The binder, a nanobody (VHH), covered a patch of helices and loops on a site-specific integrase from Pseudomonadota. The patch combined the exposed face of one helix, the loop that follows it, and a pair of aromatic side chains around the end of another helix.

Target sequence, which may be one domain of the protein: MGSVDQYLKAAERENTLLSYASAVRHFEEEWKGLLPASSDAVARYLADYAATLSGSTLRHRLAALSRWHVDQGFTDPTKSPTIRQLLKGIRSVHNAPEKKARPLELDVLERVDAW

Starting nanobody: QVQLVESGGGMVQPGGSLRLSCAASGFTFSKYQMPWVRRAPGKGPEWVSTIRTKGGRTSYADSVKGRFTISRDNAKNTLYLQMNSLKPEDTALYYCARFFPSGFFGGRDHWGQGTQVTVSS

Predicted structure:
Amino acid sequence: MGSVDQYLKAAERENTLLSYASAVRHFEEEWKGLLPASSDAVARYLADYAATLSGSTLRHRLAALSRWHVDQGFTDPTKSPTIRQLLKGIRSVHNAPEKKARPLELDVLERVDAW
Amino acid sequence: QVQLVESGGGMVQPGGSLRLSCAASGFTFSKYQMPWVRRAPGKGPEWVSTIRTKGGRTSYADSVKGRFTISRDNAKNTLYLQMNSLKPEDTALYYCARFFPSGFFGGRDHWGQGTQVTVSS
């Protein structure tokens, strides 16, 4: 029977979209980013959080911004050589190992929900 | 309820100017940053410019920097785009939009009907 799996997968999709929505709201509301965004704006956003967020969290925020733009039919601002080079530099400067995503995702959602 | 109505388009020669307006109603206009977006026939939407909720901070696509100026009047619920030094490649349907950060919360981006800008000799 696949009916239980069907509903469980639907719930996972909703949770992912809620997490992406929270990340995009953080860009727009907390960081005051303009949407649609330029690659330069995305780069400045990542740099502003490079010292405080894990690499996996930064990649999650990139994925959320990417999804938002692509779903609207816009050029994806996260797919530039500048963004790739920036992530490499952030890893080098902060020497940060990838943190486990589970706890950090909850913290992001809590900050957004506090609005 | 939400309505976005663009106006001010038309035909103009290369090098000419136009001023577009977007009248907004049915929502709290001052709470939203507002973009201008354009669409040429057979192409996807192209972002043109965005302005912060209170004005002041703006951003522009590289193709229009220095020629276009976005502004807003929150008291009149109106968004503007001053377009100078127009080029044939600026020919498109121009519309304003209200975007949700999340498309999943059942919210929908709202788009106006658009106003046609045609730049030709």
């Amino acid at each position: 029977m696949g009916s239980v799996d069907q509903y469980l997968k639907a719930a996972e999709r909703e949770n992912t979209l809620l997490s992406y929505a929270s990340a995009v709201r953080h860009f727009e509301e907390e960081w005051k980013g303009l949407l649609p965004a330029s690659s330069d704006a995305v780069a400045r956003y990542l740099a502003d959080y490079a010292a405080t967020l894990s690499g996996s969290t930064l990649r999650h925020r990139l994925a959320a911004l990417s999804r938002w733009h692509v779903d609207q039919g816009f050029t994806d601002p996260t797919k530039s050589p500048t963004i790739r080079q920036l992530l490499k530099g952030i890893r080098s400067v902060h020497n940060a190992p990838e943190k486990k995503a589970r706890p950090l995702e909850l913290d992001v959602l809590e900050r957004v929900d506090a609005w | 309820q939400v309505q976005l109505v663009e106006s001010g388009g038309g035909m103009v020669q290369p090098g000419g100017s136009l001023r577009l307006s977007c009248a907004a109603s049915g929502f709290t206009f001052s709470k939203y940053q507002m973009p201008w977006v354009r669409r040429a026939p057979g192409k996807g939407p192209e972002w043109v410019s965005t302005i912060r909720t209170k004005g002041g901070r703006t951003s522009y696509a590289d193709s229009v920097k220095g020629r276009f100026t976005i502004s807003r009047d929150n008291a009149k619920n109106t968004l503007y785009l001053q377009m100078n030094s127009l080029k044939p490649e600026d020919t498109a349907l121009y519309y304003c939009a209200r975007f949700f950060p999340s498309g999943f919360f059942g919210g929908r981006d709202h788009w106006g009907q658009g106003t046609q800008v045609t730049v030709s000799s």

Structures and outcomes alike were computed rather than measured, with each mutation's effect inferred from how the predicted interface was rated. Residues are numbered sequentially along each chain, not by an antibody scheme. Each round was compared with the parent sequence, meaning the best design up to that point.

In round 1, Q33F in CDR1 was predicted to impair binding. The binder's glutamine had hydrogen-bonded to target E28 and to the backbone of G33 and L35, while resting against L34. The variant could not be placed on the target with confidence, so its contacts were unknown, but a phenylalanine side chain could not have supplied those hydrogen bonds.

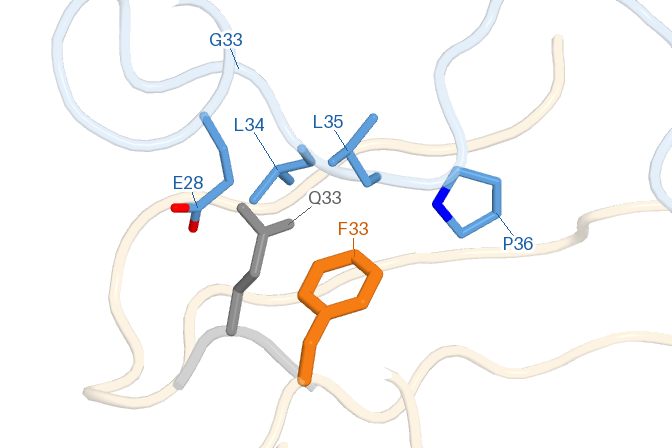
Q33F, with the old side chain in gray, the new one in orange, and target E28, G33, L34, L35 and P36 in blue. In every panel, a dashed line is a polar contact in that particular model; the text counts only contacts that most of the models share.

Round 2 tested S59D+F104L, which was predicted to improve binding and became the parent sequence. In CDR2, S59 had only grazed target L34, whereas D59 hydrogen-bonded to target S38. In CDR3, L104 kept the phenylalanine's contact with target L17 and added A21. Binder K65 also formed a salt bridge with target D40, the hydrogen bond to target Q72 passed from binder D109 to the G106 backbone, and binder F105 left target L18. This round alone could not divide the credit between the mutations.

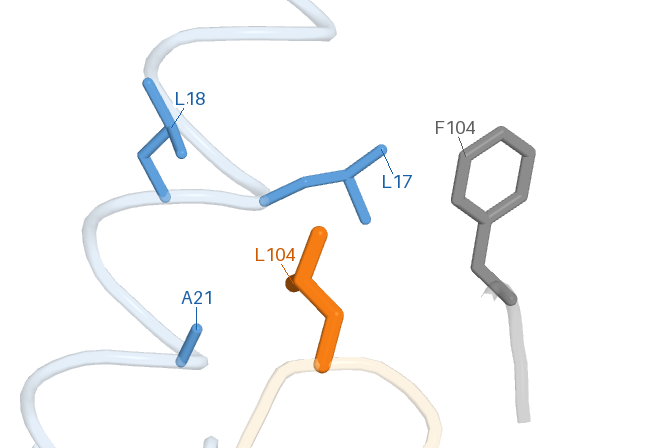
F104L near target L17, L18 and A21, with the old binder laid onto the new pose.

R52S, in round 3, was predicted to be highly advantageous and was carried forward. Neither side chain did more than brush target L34. The difference appeared at nearby binder R57, which settled against target K32 and no longer lay close to the positively charged target R44. Removing a bulky, charged neighbour may have let R57 find a position with less repulsion.

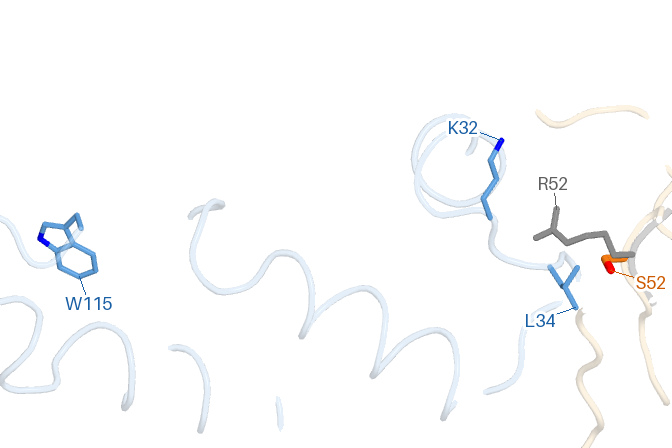
R52S with target K32, L34 and W115.

In round 4, L104G was predicted to be tolerated, and the parent sequence stayed as it was. The leucine's packing against target L17 disappeared, and the glycine made only glancing contact with target W68 and Q72. Binder F105 gained contact with target A21, which may have compensated. A large side chain at 104 appeared dispensable.

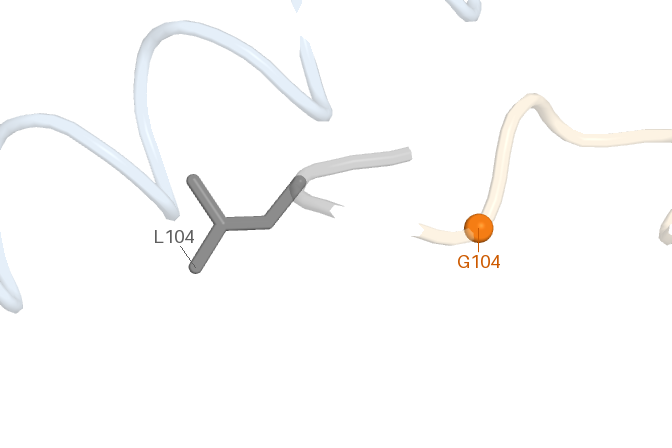
L104G, with the old binder superimposed on the new pose.

Round 5 combined R57G+D59E, and the pair was predicted to be damaging. R57 had hydrogen-bonded to the backbone of target K32 and lain against K32 and L34, while glycine hardly reached L34. E59 kept a hydrogen bond to target S38 and added L34 packing and a salt bridge with R44, but lost the aspartate's bond to the S38 backbone. The new salt bridge apparently did not offset the losses, though neither mutation was tested alone.

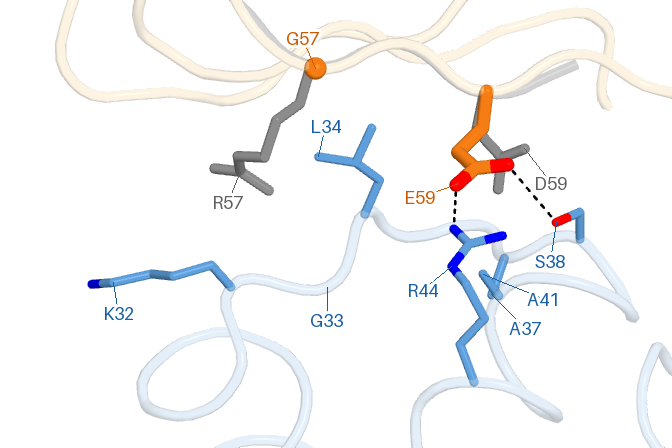
R57G+D59E among target K32, L34, S38 and R44.

Round 6 applied D59S, which was predicted to impair binding. The aspartate's hydrogen bonds to the side chain and backbone of target S38 gave way to a faint contact with L34, and binder W47 lost its packing against target A37. Some packing was gained elsewhere. By undoing one mutation from round 2, this variant showed that D59 contributed in its own right, probably because its carboxylate could accept hydrogen bonds where serine fell short.

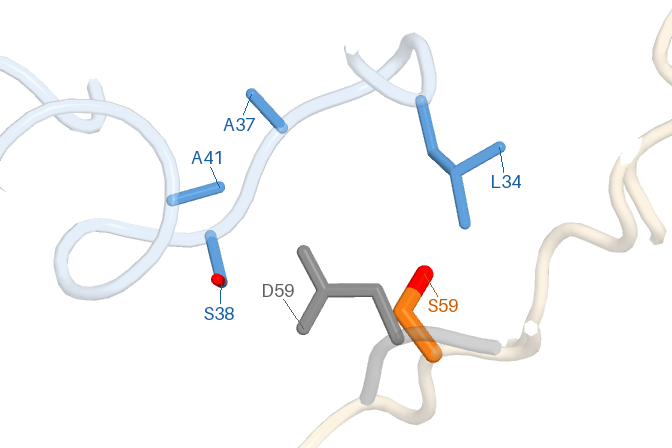
D59S beside target L34, A37, S38 and A41.

In round 7, G103P was predicted to improve binding, and it joined the parent sequence. The glycine had skimmed target A21 and V24, and the proline made no consistent target contact, so direct packing did not explain the gain. Elsewhere, the binder's F100 backbone gained a hydrogen bond to target W68, and binder Q33 and F99 packed against target E28 and Q72, respectively. Binder D59 lost its bond to the target backbone, and binder K65 its salt bridge. Proline restricts backbone motion and may have held CDR3 in a better-fitting shape.

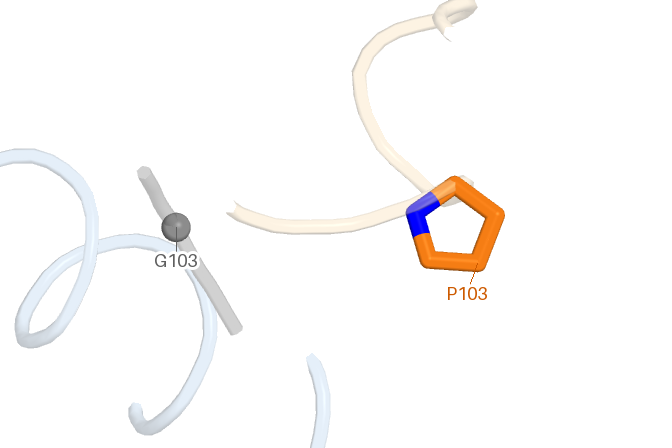
G103P, with the old binder overlaid on the new pose.

D109L, in round 8, was predicted to leave binding about the same and was not kept. The CDR3 aspartate had scarcely met target Q72, while the leucine lay against target P36, W68 and F74 and made a backbone hydrogen bond with Q72. Among other shifts, binder F99 lost target P36 and Q72 and gained L35. The leucine may have redistributed packing on a surface that was already covered.

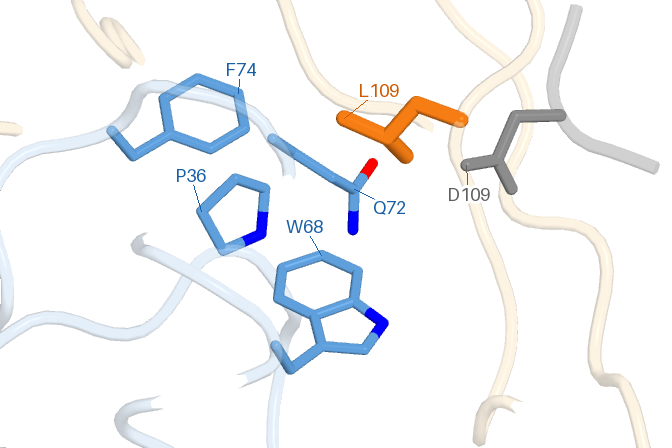
D109L with target P36, W68, Q72 and F74.

Round 9 tested Q33T+F105Y, which was predicted to be damaging. The shorter threonine made none of the glutamine's hydrogen bonds and only grazed target E28, L34 and L35. F105 had covered target A21, S22 and R25, but the more polar tyrosine found no lasting contact. Binder P101 also came away from target V24 and R25. Both mutated positions lost interactions, so either could have been responsible.

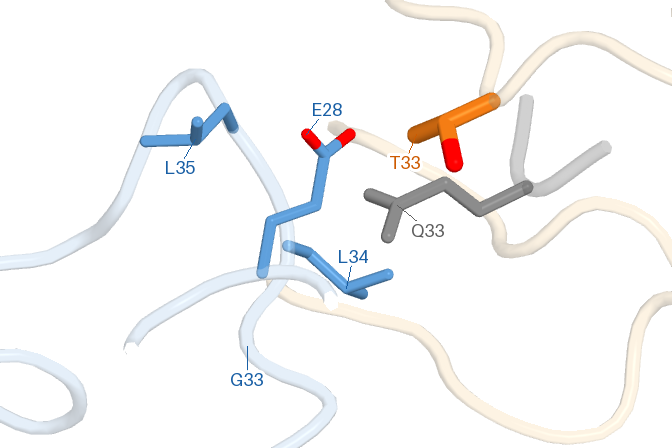
Q33T facing target E28, G33, L34 and L35.

In round 10, F99W+L104I was predicted to impair binding severely. At CDR3 position 99, tryptophan met the same target residues as phenylalanine: P36, W68, Q72 and F74. I104 kept target L17 but lost L18, and binder P35 lost target P36. These modest changes did not account well for so large a drop. Crowding by the larger ring was plausible, given that position 104 had tolerated glycine, but was not isolated.

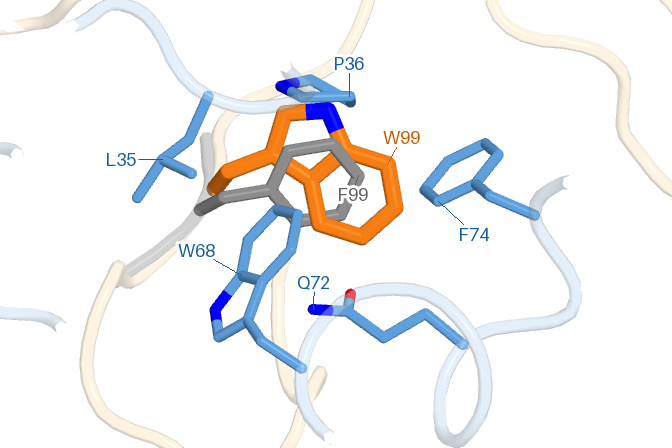
F99W among target L35, P36, W68, Q72 and F74.

Round 11 brought Q33I+F100Y, predicted to be highly damaging. Isoleucine still lay against target E28 and L34 but could not form the glutamine's hydrogen bonds. Y100 lacked the backbone hydrogen bond that F100 had made to target W68, and binder P101 lost target V24 and R25. The result was consistent with a need for polar anchoring here, although the share of each mutation was unknown.

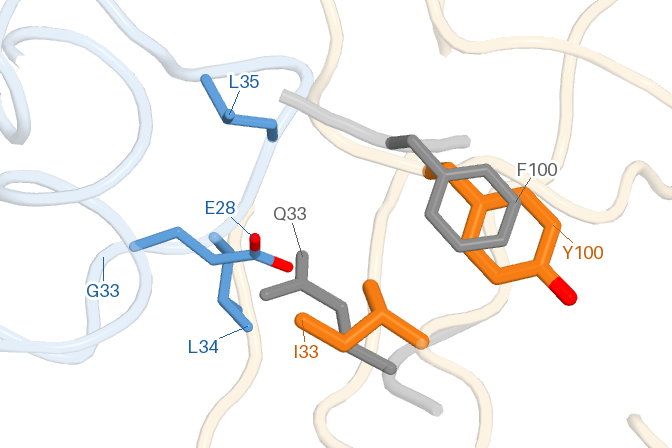
Q33I+F100Y with target E28, G33, L34 and L35.

P101Q, in round 12, was predicted to impair binding. This CDR3 proline had sat against V24, R25 and E28 on the target helix and made a backbone hydrogen bond to target W68. Glutamine exchanged all of that for a hydrogen bond to target E29. The compact, rigid ring probably fitted the helix face better than a flexible polar chain did.

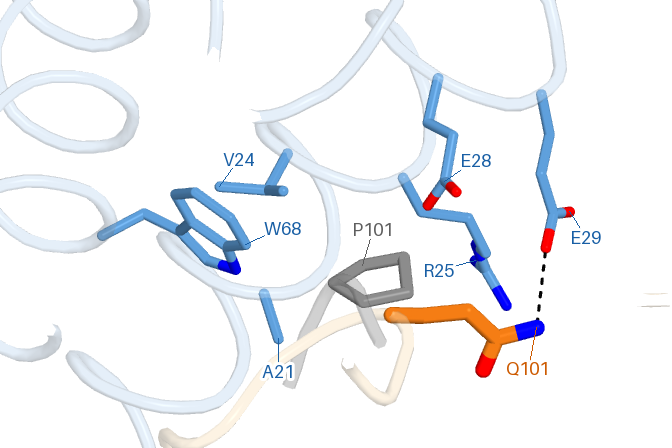
P101Q near target V24, R25, E28, E29 and W68.

In round 13, F99Y+P101T was predicted to be damaging. Y99 retained target W68, Q72 and F74 but lost P36. T101 touched target E28 and L35, without the proline's contacts to V24 and R25 or its bond to W68. Losing the proline could have been enough, judging by round 12, so the cost of the tyrosine's hydroxyl remained uncertain.

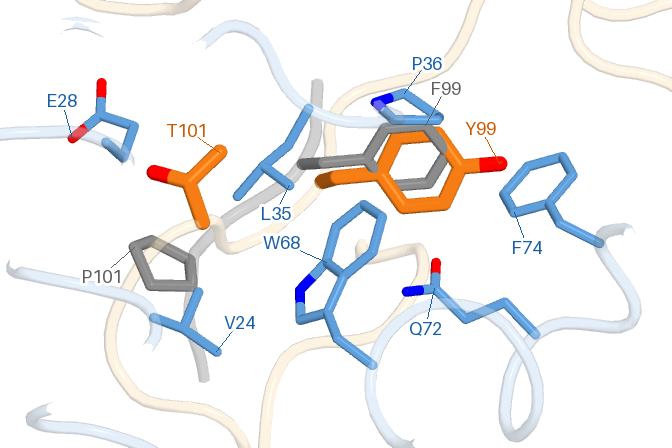
F99Y+P101T with target V24, E28, L35, P36, W68, Q72 and F74.

Round 14 paired R57D+L104Q, which was predicted to be tolerated but was not carried forward. D57 gave up the arginine's hydrogen bond and packing with target K32 and only brushed L34. Q104 kept just a trace of contact with target L17, where leucine had covered L17 and L18. Both sets of contacts seemed to matter little, although an acidic residue in the vicinity of target K32 and R44 might have offered some electrostatic compensation.

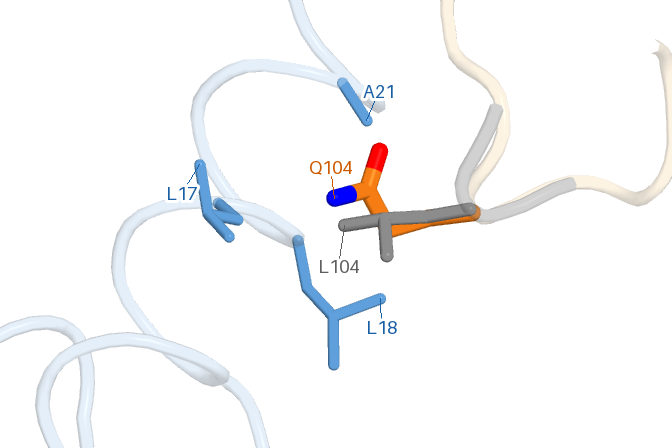
L104Q beside target L17, L18 and A21.

In round 15, F99I was predicted to impair binding. Isoleucine still reached target P36, W68 and F74, but not Q72. Binder P101 lost target V24 and R25, and binder Q33 its packing against target E28, although binder R57 and W111 gained some packing. Hydrophobicity alone seemed insufficient at 99, and the flat phenyl ring may also have helped to seat its neighbours.

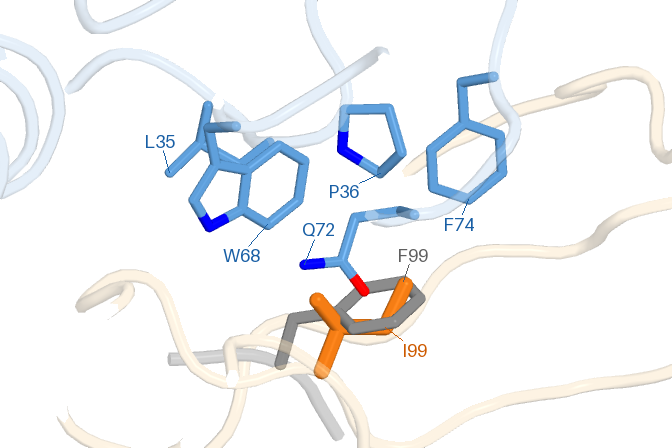
F99I surrounded by target L35, P36, W68, Q72 and F74.

Q33Y+P101T, in round 16, was predicted to be severely damaging. Tyrosine preserved a hydrogen bond to target E28, but not those to the backbone of G33 and L35. Threonine retained only a marginal contact with E28 from the proline's footprint. The backbone bond from binder F100 to target W68 also went, as did packing by binder P45 and T50 against target F74 and L34. Disturbing both residues that met E28 may have loosened the wider interface.

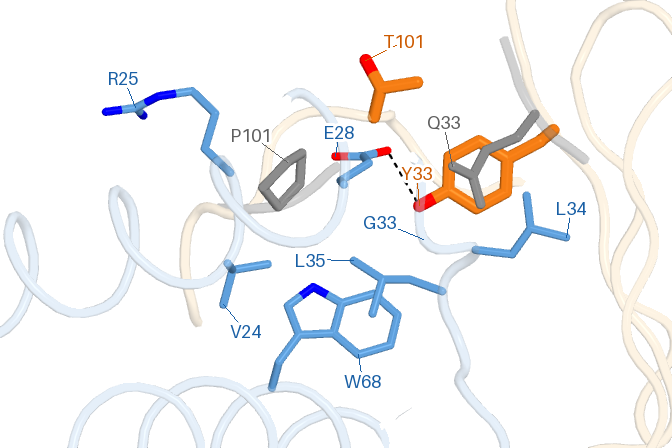
Q33Y+P101T with target V24, R25, E28, G33, L34, L35 and W68.

Round 17 tested P101H+D109R, which was predicted to impair binding. Histidine lay against target R25 and E28 and hydrogen-bonded to E28, but lacked the proline's V24 contact and backbone bond to W68. R109 packed against target Q72 and hydrogen-bonded to it, where aspartate had hardly touched. The added bonds apparently did not make up for the proline, though the arginine's own effect was not separated.

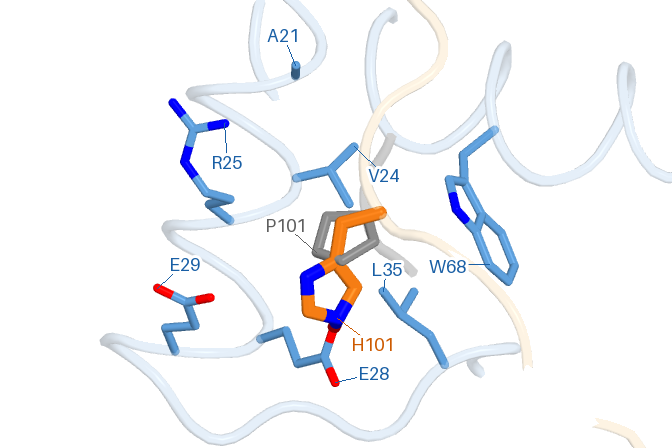
P101H near target V24, R25, E28 and W68.

In round 18, S102R was predicted to be damaging. The small CDR3 serine had rested against target A21, whereas arginine held no stable contact. Binder F99 lost target Q72, binder F100 its backbone bond to target W68, and binder P101 its contact with target V24. The long, charged side chain probably fitted poorly and displaced the adjoining stretch of loop.

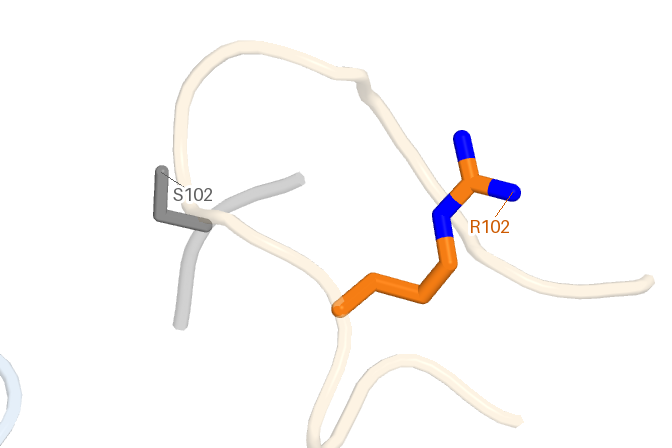
S102R, with the old binder laid onto the new pose.

The best design overall was the parent sequence established in round 7. It carried R52S+S59D+G103P+F104L and was predicted to bind far better than the starting nanobody, with a confidently modelled interface.

Final nanobody: QVQLVESGGGMVQPGGSLRLSCAASGFTFSKYQMPWVRRAPGKGPEWVSTISTKGGRTDYADSVKGRFTISRDNAKNTLYLQMNSLKPEDTALYYCARFFPSPLFGGRDHWGQGTQVTVSS

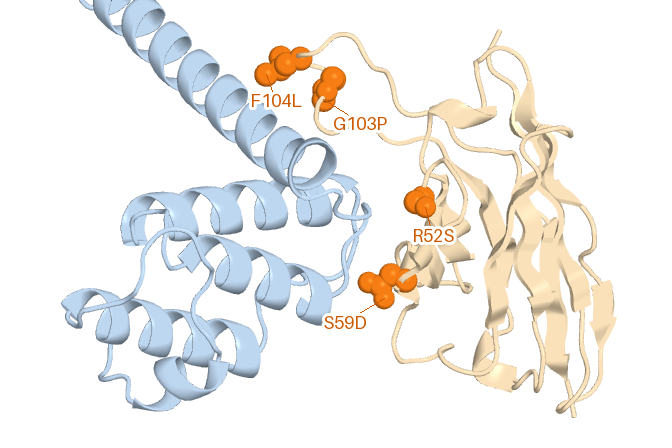
The whole final complex, with the target in pale blue, the binder in pale orange and the side chains that differ from the start as orange spheres.

Against this target, the predictions favored an interface built on binder Q33, F99 and P101. Glutamine at 33 bonded to both target E28 and the adjoining loop backbone, phenylalanine at 99 fitted the surface formed by target P36, W68, Q72 and F74, and proline at 101 sat against the helix while the CDR3 backbone bonded to target W68. Every variant that replaced one of these was predicted to bind less well, though many carried a second mutation. The binder's framework residues V37, P45 and W47 added hydrophobic cover around target F74 but were never varied.

Around that core, the predictions favored serine over arginine at binder positions 52 and 102, aspartate at 59 to meet target S38, and proline at 103, probably for loop shape. Binder positions 57, 104 and 109 each tolerated a very different side chain in at least one variant, while F105 was never changed alone. The changes to avoid, on this evidence, were bulky positive residues at 52 or 102, a different size or shape at 99, and any trade of the Q33 hydrogen bonds or the P101 packing for new contacts nearby.